# Tuning a minibinder against a DNA alkylation repair enzyme

The starting design is a 65-residue minibinder with three helices, and its target is a DNA alkylation repair enzyme. All structures and outcomes here are model predictions, and experiments might show something different.

Target: MTGTTVAEVTAELAALEDPRIREVNEKHGDDHGVNLGKLRAVAKRLKTQQELAHLLWATGDTAARLLATLVCRPKAFEHDELDAMVREAGTPKVHDWLVNYVVKKSPHAEALRVAWSADPDPVVASAGWALTTERVAKKPEGLDLAGLLDVIEAGMKDAPDRLQWAMNHCLAQIGIDHAEHRARALDIGERLEVLKDYPTPPNCTSPFAPVWITEMVRRQENP

Starting design: DSSLFKRFLKYLKKFKKYKKKYKKNPDDEDIEDELEYIKDELRDLYRQINGISANEGQLFAILEF

Here is the predicted structure of the unmutated complex.
């Protein structure tokens, strides 16, 4: 038996479709019906195959693109390839998986972070802000945290939904991890009121940045 | 429905376990990938349990504590 083709893989993914899963996913903006555990099992069997990942992505199919992010070599993608991929991802889950499983591991992550954060497309900008939040948490050296707070303060209130959420996460992360900026992060959150009345389930932390920051700092102090 | 909730609780326990592993080895890419997978499963199960009422912000807030 020869190696696995894109046609064989896409046929396998189609056979794994569950109408119940698809219905739920579509209501949340994701056009696929493959159980994630089964999708991951397919990825595990296929292992790393960069050429297959390119071909899966090229199909434009949501499940195939999700699989592509799991079987690719993140460091093998060129800068301009990742830039094109984030713009054509199409659905929230593909976009998020591309950022989380691929771009964050790329040698191009920092260049893309800088370029995307200022991009006029708010979906692309949200990816730049997600990478910025990652850097705030893991590699803040050289990052202008005060400047980030300036941009958030000026732009977050009126940002389109996906960008607003990404900026709000970054605001909270700065307040959680960087005590010297916490008072300002809390003040910005209180004044802008982004997500202040967001319906939060019982026993869950609100995405409202002042509440989020306060709760996470409390947990850090009382592990 | 009951089986979905039991599965959600199973993955929530897994999440807490892997958060502890991550704190001990924050540079371990395998632990980080497993955490992302567990978060994806929790989001998916939460949507299946809560249907239309679930949204991305609620899922995000739950998983960030």
């Amino acid at each position: 038996m020869t190696g696995t083709t894109v046609a064989e893989v896409t046929a396998e993914l189609a056979a794994l479709e569950d109408p119940r899963i698809r219905e739920v996913n579509e209501k949340h903006g994701d056009d696929h019906g493959v159980n994630l555990g089964k999708l991951r099992a397919v990825a595990k069997r296929l292992k790393t195959q960069q050429e297959l990942a390119h071909l899966l992505w090229a199909t434009g199919d949501t499940a195939a693109r999700l699989l592509a992010t799991l079987v690719c070599r993140p460091k093998a993608f060129e800068h301009d390839e990742l830039d094109a991929m984030v713009r054509e991802a199409g659905t929230p889950k593909v976009h998020d998986w591309l950022v989380n499983y691929v771009v964050k591991k790329s040698p191009h992550a920092e260049a893309l972070r800088v370029a995307w954060s200022a991009d006029p497309d708010p979906v692309v900008a949200s990816a730049g802000w997600a990478l910025t939040t990652e850097r705030v948490a893991k590699k803040p050296e050289g990052l202008d945290l005060a400047g980030l707070l300036d941009v958030i303060e000026a732009g977050m209130k009126d940002a389109p939904d996906r960008l607003q959420w990404a900026m709000n996460h970054c605001l909270a992360q700065i307040g959680i991890d960087h005590a010297e900026h916490r008072a300002r992060a809390l003040d910005i959150g209180e004044r802008l009121e982004v997500l202040k009345d967001y319906p939060t389930p019982p026993n869950c932390t609100s995405p409202f940045a002042p509440v989020w920051i306060t709760e996470m700092v409390r947990r850090q102090e009382n592990p | 429905d009951s089986s979905l909730f039991k599965r959600f609780l199973k993955y929530l326990k897994k999440f807490k376990k892997y958060k502890k592993k991550y704190k001990k080895n924050p540079d371990d890419e395998d632990i980080e990938d497993e955490l992302e997978y567990i978060k994806d499963e929790l989001r998916d199960l939460y949507r299946q349990i809560n249907g239309i009422s679930a949204n991305e912000g609620q899922l995000f807030a739950i998983l960030e504590f």

The binder's second helix lies across the target's Trp97 and Tyr101, forming salt bridges to target residues Asp30, Arg40, Lys93, Lys105 and Lys138. Its third helix and tail rest against the target's His169, Trp212 and the loop from Tyr198 to Pro207. Each variant makes substitutions in the current lead, the best binder so far, and is compared with it.

## Glutamine in place of Tyr37, lysine in place of Arg47

What happens when the second helix trades an aromatic ring for an amide and changes one basic side chain?

Result: The variant ranks worse. Gln37 still touches the target's Arg40, but the backbone hydrogen bond to target Tyr101 disappears. Lys47 lacks arginine's salt bridge to target Asp30. The pose also shifts, and neither substitution can be singled out.

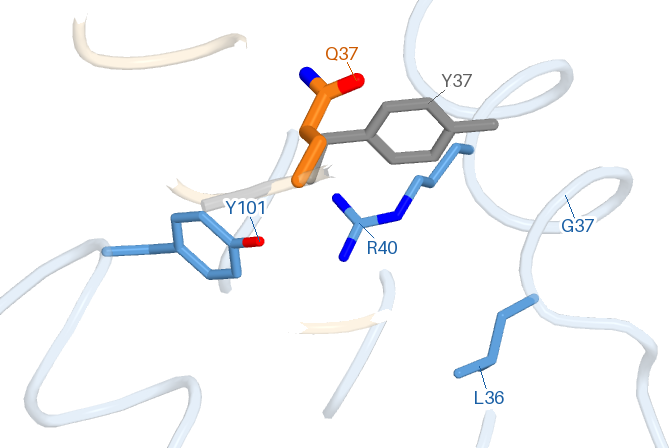
Glutamine in place of Tyr37 near target Arg40 and Tyr101, with the old side chain gray, the new one orange and target residues blue. In every panel, a dashed line is a polar contact in that particular model; some don't hold up in repeat predictions, and the text doesn't count them.

## Glutamate in place of Asp44, tyrosine in place of Ile62, glycine in place of Glu64

How do a longer acid in the second helix, a ring in the third and a trimmed tail fare?

Result: Predicted affinity rises, and all three are carried forward. Glu44 keeps the salt bridge to target Lys93, and Tyr62 packs against target Cys204 as isoleucine did. Gly64 gives up packing on target His169 and Trp212. These contacts do not explain the gain.

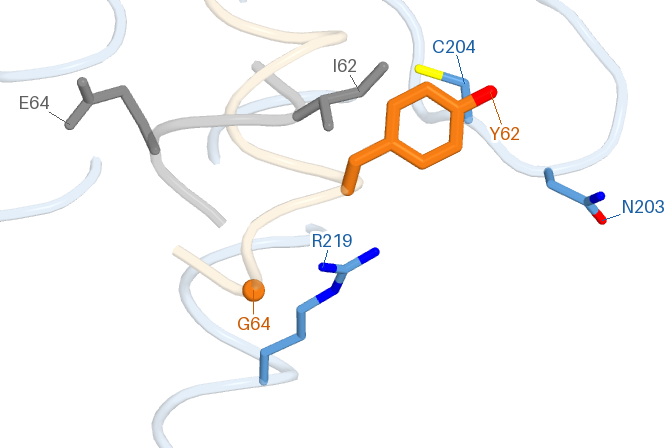
Tyrosine in place of Ile62 and glycine in place of Glu64 near target Asn203, Cys204 and Arg219, with the old binder overlaid on the new pose.

## Glutamine in place of Glu36, lysine in place of Ile52

What if the second helix loses an acid and the following loop gains a base?

Result: Computed binding goes up, making this the current lead. Gln36 preserves packing against target Asn100 and Tyr101, while Lys52 leaves target Pro199 and only grazes target His28. Elsewhere, the binder's Tyr22 gains a hydrogen bond to target Lys138, and its Arg43 pairs with target Asp96. The benefit may be indirect.

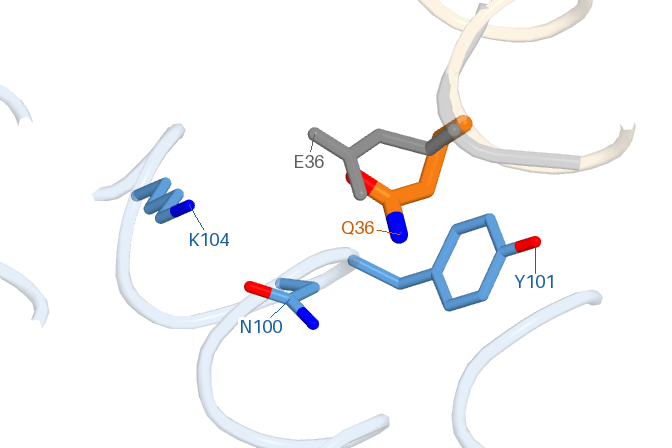
Glutamine in place of Glu36 beside target Asn100, Tyr101 and Lys104.

## Lysine in place of Arg47, asparagine in place of both Gln48 and Ala61

How does the target respond to these changes across the second and third helices?

Result: Predicted binding is greatly reduced. Lys47 keeps the salt bridge to target Asp30 but loses target Val24 and Asn25; Asn48, like glutamine, makes little contact. Asn61 loses alanine's packing against target Pro207 and Trp212 and its backbone hydrogen bond to target Thr205. The pose shifts, perhaps because asparagine fits that spot poorly.

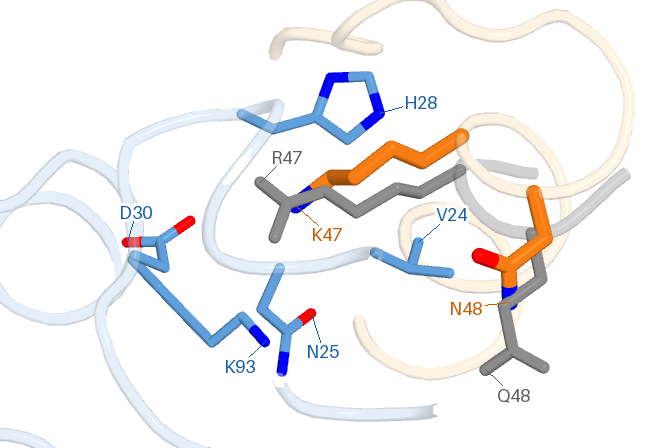
Lysine in place of Arg47 and asparagine in place of Gln48 near target Val24, Asn25, His28 and Asp30.

## Serine in place of both Asp33 and Glu56

What does swapping an acid for a small hydroxyl in each contacting helix do?

Result: Computed binding goes down. Ser33 forms only a hydrogen bond to target Lys105 where aspartate made a salt bridge, and Ser56 loses the salt bridge to target Lys104. Weaker charge pairing is a plausible cause, though the two effects cannot be separated.

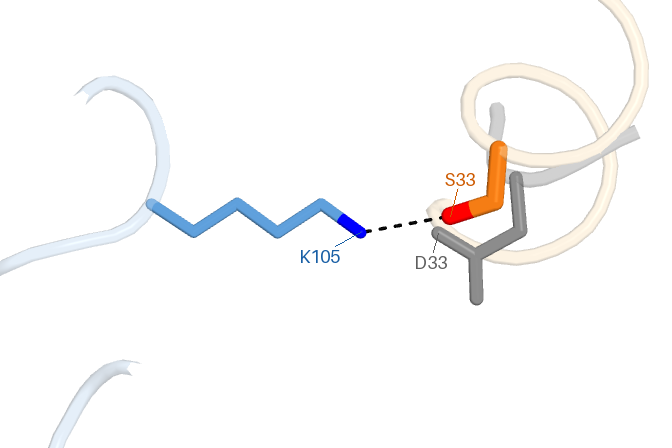
Serine in place of Asp33 beside target Lys105.

## Aspartate in place of Tyr37

How does an acid compare with a ring in the middle of the second helix?

Result: It ranks worse. Asp37 gains a salt bridge to target Arg40 and a hydrogen bond to target Tyr101. However, the binder's Glu34 loses its own bridge to that arginine, and its Asp40 stops packing against that tyrosine. The new acid seems to displace contacts as much as add them.

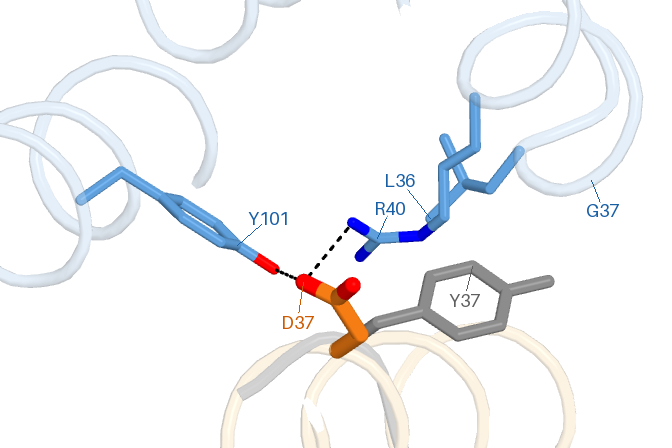
Aspartate in place of Tyr37 near target Arg40 and Tyr101.

## Histidine in place of Glu44, glutamine in place of Lys52, leucine in place of Ala61

What follows from removing two charges and enlarging a nonpolar side chain in the third helix?

Result: Predicted affinity falls sharply. His44 touches target Leu36 but forfeits the salt bridge to target Lys93, and Gln52 finds no steady partner. Leu61 packs along target Thr205 to Pro207, losing the backbone hydrogen bond and the contact with target Trp212. Both the lost charge and the added bulk could matter.

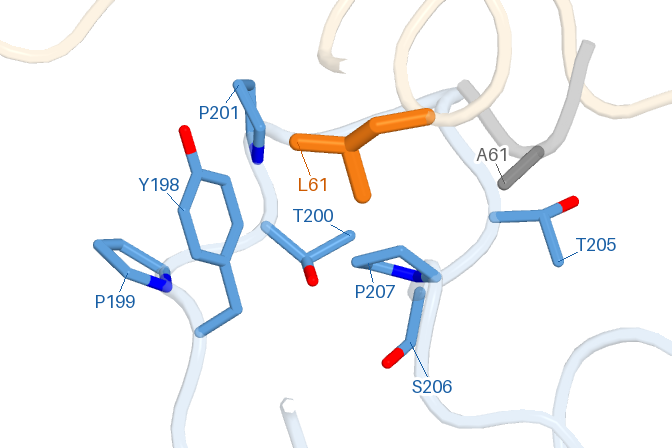
Leucine in place of Ala61 against the target loop from Tyr198 to Pro207.

## Threonine in place of Tyr37, glutamine in place of Asp40

How do two neutral polar residues, one helical turn apart, perform?

Result: This variant ranks far worse. Thr37 still touches target Arg40 and adds a hydrogen bond to target Tyr101, while Gln40 bonds to target Trp97 instead of that tyrosine. The pose shifts, suggesting that these polar contacts cannot stand in for the original ring and short acid.

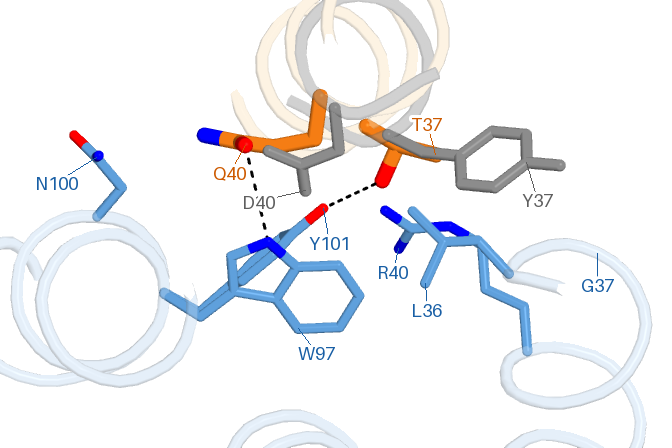
Threonine in place of Tyr37 and glutamine in place of Asp40 near target Arg40, Trp97 and Tyr101.

## Lysine in place of Glu44, histidine in place of Gln58, threonine in place of Ala61

What comes of a charge reversal in the second helix with two changes in the third?

Result: Computed binding goes down steeply, and no pose is reliable enough to read new contacts. Glu44 had paired with target Lys93, which a lysine would probably repel. Gln58 had engaged target Trp165 and Tyr198, and Ala61 sat against target Pro207, so any of the three may contribute.

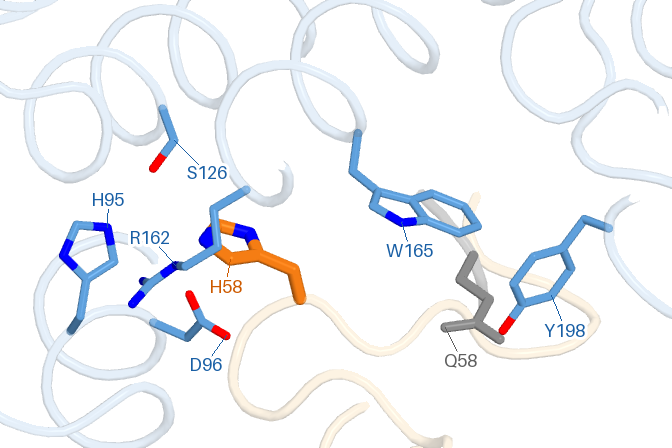
Histidine in place of Gln58 near target Trp165 and Tyr198, with the variant overlaid on the earlier pose.

## Leucine in place of Tyr22, lysine in place of Asp40

What if the first helix loses a ring while another charge in the second is reversed?

Result: Predicted binding is much reduced. Leu22 loses tyrosine's packing and hydrogen bond with target Lys138. Lys40 still lies against target Trp97 and Tyr101, but without aspartate's hydrogen bond to the latter. A carboxylate can accept a bond from a tyrosine hydroxyl and a charged lysine cannot, which may explain part of the drop.

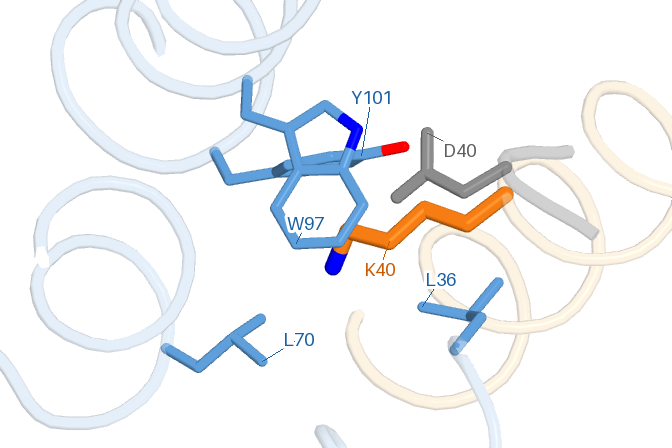
Lysine in place of Asp40 near target Trp97 and Tyr101.

## Valine in place of Arg47, phenylalanine in place of Ala61

How does a more hydrophobic face on both contacting helices fare?

Result: Predicted affinity falls. Val47 retains only the packing against target His28. Phe61 touches target Cys204 instead of target Thr205, Pro207 and Trp212, as though the ring were too large for alanine's site.

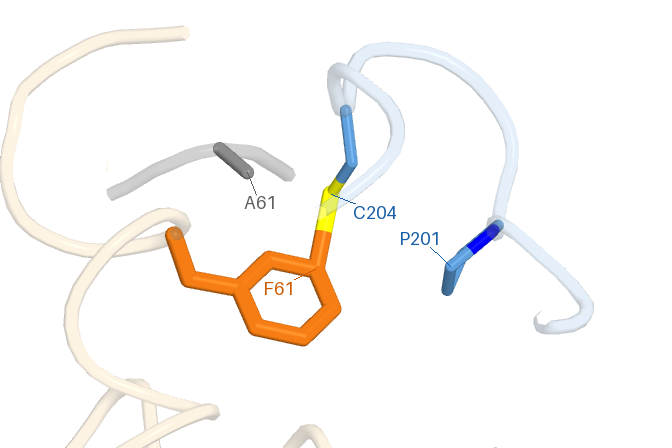
Phenylalanine in place of Ala61 near target Pro201 and Cys204, with the old binder overlaid on the new pose.

## Phenylalanine in place of Glu29, isoleucine in place of Phe65

What do substitutions early in the second helix and at the chain's end do?

Result: The pair ranks worse. Position 29 has no lasting target contact before or after, and Ile65 keeps the backbone hydrogen bond to target Trp212. The contacts offer no explanation.

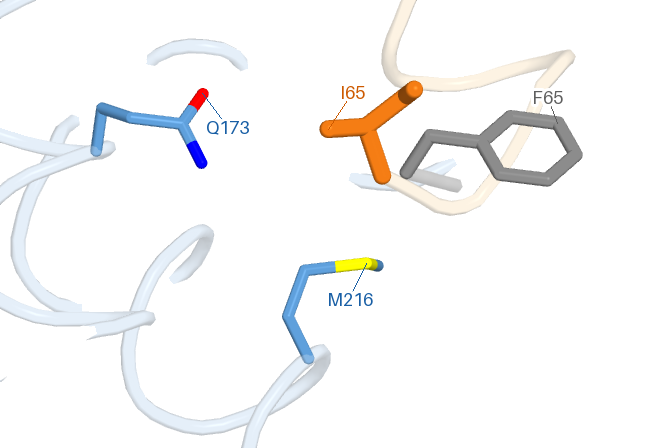
Isoleucine in place of Phe65 near target Gln173 and Met216.

## Serine in place of Arg47

What happens when this long, charged side chain alone becomes short and neutral?

Result: Predicted binding is essentially unchanged, so the lead keeps arginine. Ser47 merely brushes target Val24, giving up contacts with target Asn25, His28 and Asp30. Relief of repulsion from target Lys93, or new contacts between the binder's Tyr62 and the target loop, may compensate. The companions of the earlier substitutions at 47 now look the likelier causes of those losses.

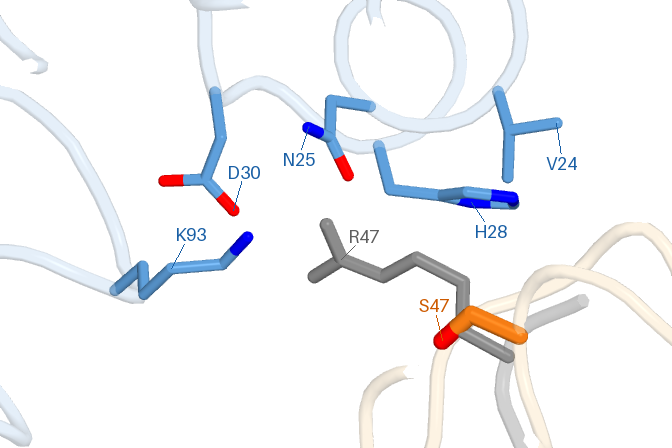
Serine in place of Arg47 near target Val24, Asn25, His28, Asp30 and Lys93.

## Serine in place of Gly57

What does adding a small side chain to the third helix do?

Result: Predicted binding is improved, and Ser57 joins the current lead. Glycine scarcely reached the target, whereas serine packs against target Trp165 and His169 and forms a hydrogen bond to the histidine, apparently filling a gap. The binder's Tyr62 also gains backbone bonds with target Pro199 and Thr205.

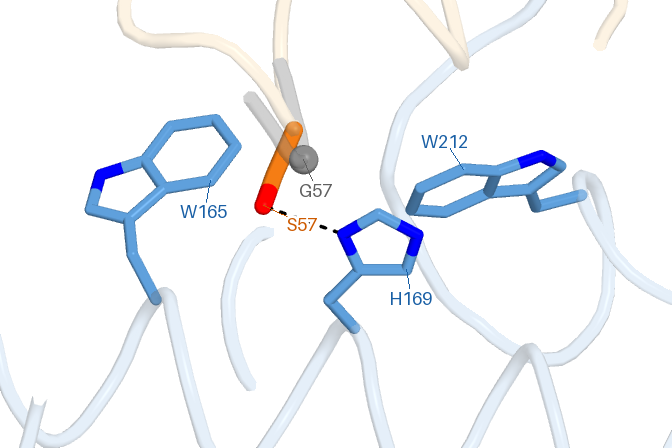
Serine in place of Gly57 among target Trp165, His169 and Trp212.

## Lysine in place of Phe60

How does a flexible base compare with a ring one turn further along?

Result: Computed binding goes up, and lysine stays. Phenylalanine packed against target His169 and Trp212. Lys60 keeps the tryptophan contact and forms hydrogen bonds to target His169 and Gln173, although Ser57 loses its bond to the histidine. A hydrocarbon stem with a polar tip seems to suit this mixed surface.

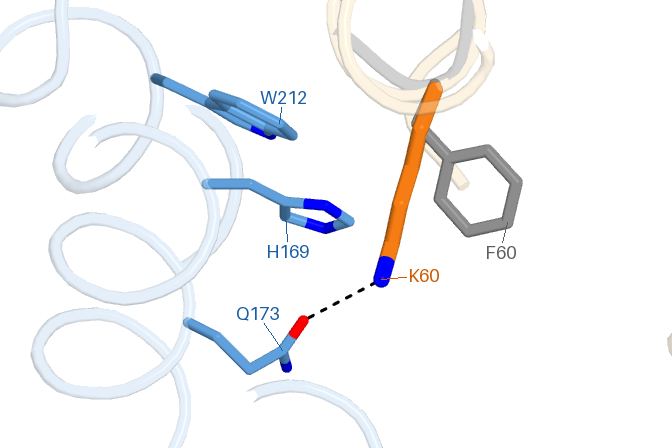
Lysine in place of Phe60 beside target His169, Gln173 and Trp212.

## What this target wants

The best design carries Gln36, Glu44, Lys52, Ser57, Lys60, Tyr62 and Gly64. It ranks far better than the start, with a confidently predicted interface.

Final design: DSSLFKRFLKYLKKFKKYKKKYKKNPDDEDIEDELQYIKDELRELYRQINGKSANESQLKAYLGF

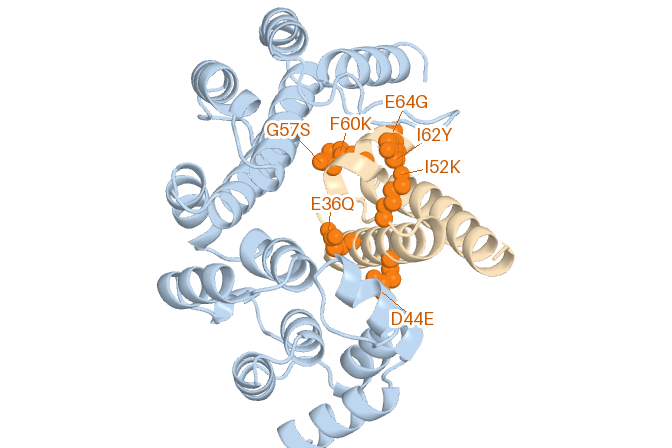
The final complex, with the target pale blue, the binder pale orange and the changed side chains as orange spheres.

Along the second helix, the predictions favor acids at 33 and 44 facing target Lys105 and Lys93, tyrosine at 37 against target Arg40, and aspartate at 40 beside target Trp97 and Tyr101. Position 47 accepts serine despite arginine's many contacts.

In the third helix, they favor serine at 57 and lysine at 60 near target His169, with alanine at 61 against target Pro207 and Trp212. Tyr62 lies along the neighboring target loop, though its benefit is never isolated.

The predictions argue against shrinking Tyr37, removing the negative charge at 40 or 44, and enlarging Ala61. Only position 37 among these is tested alone, so the other warnings are inferences from combined substitutions.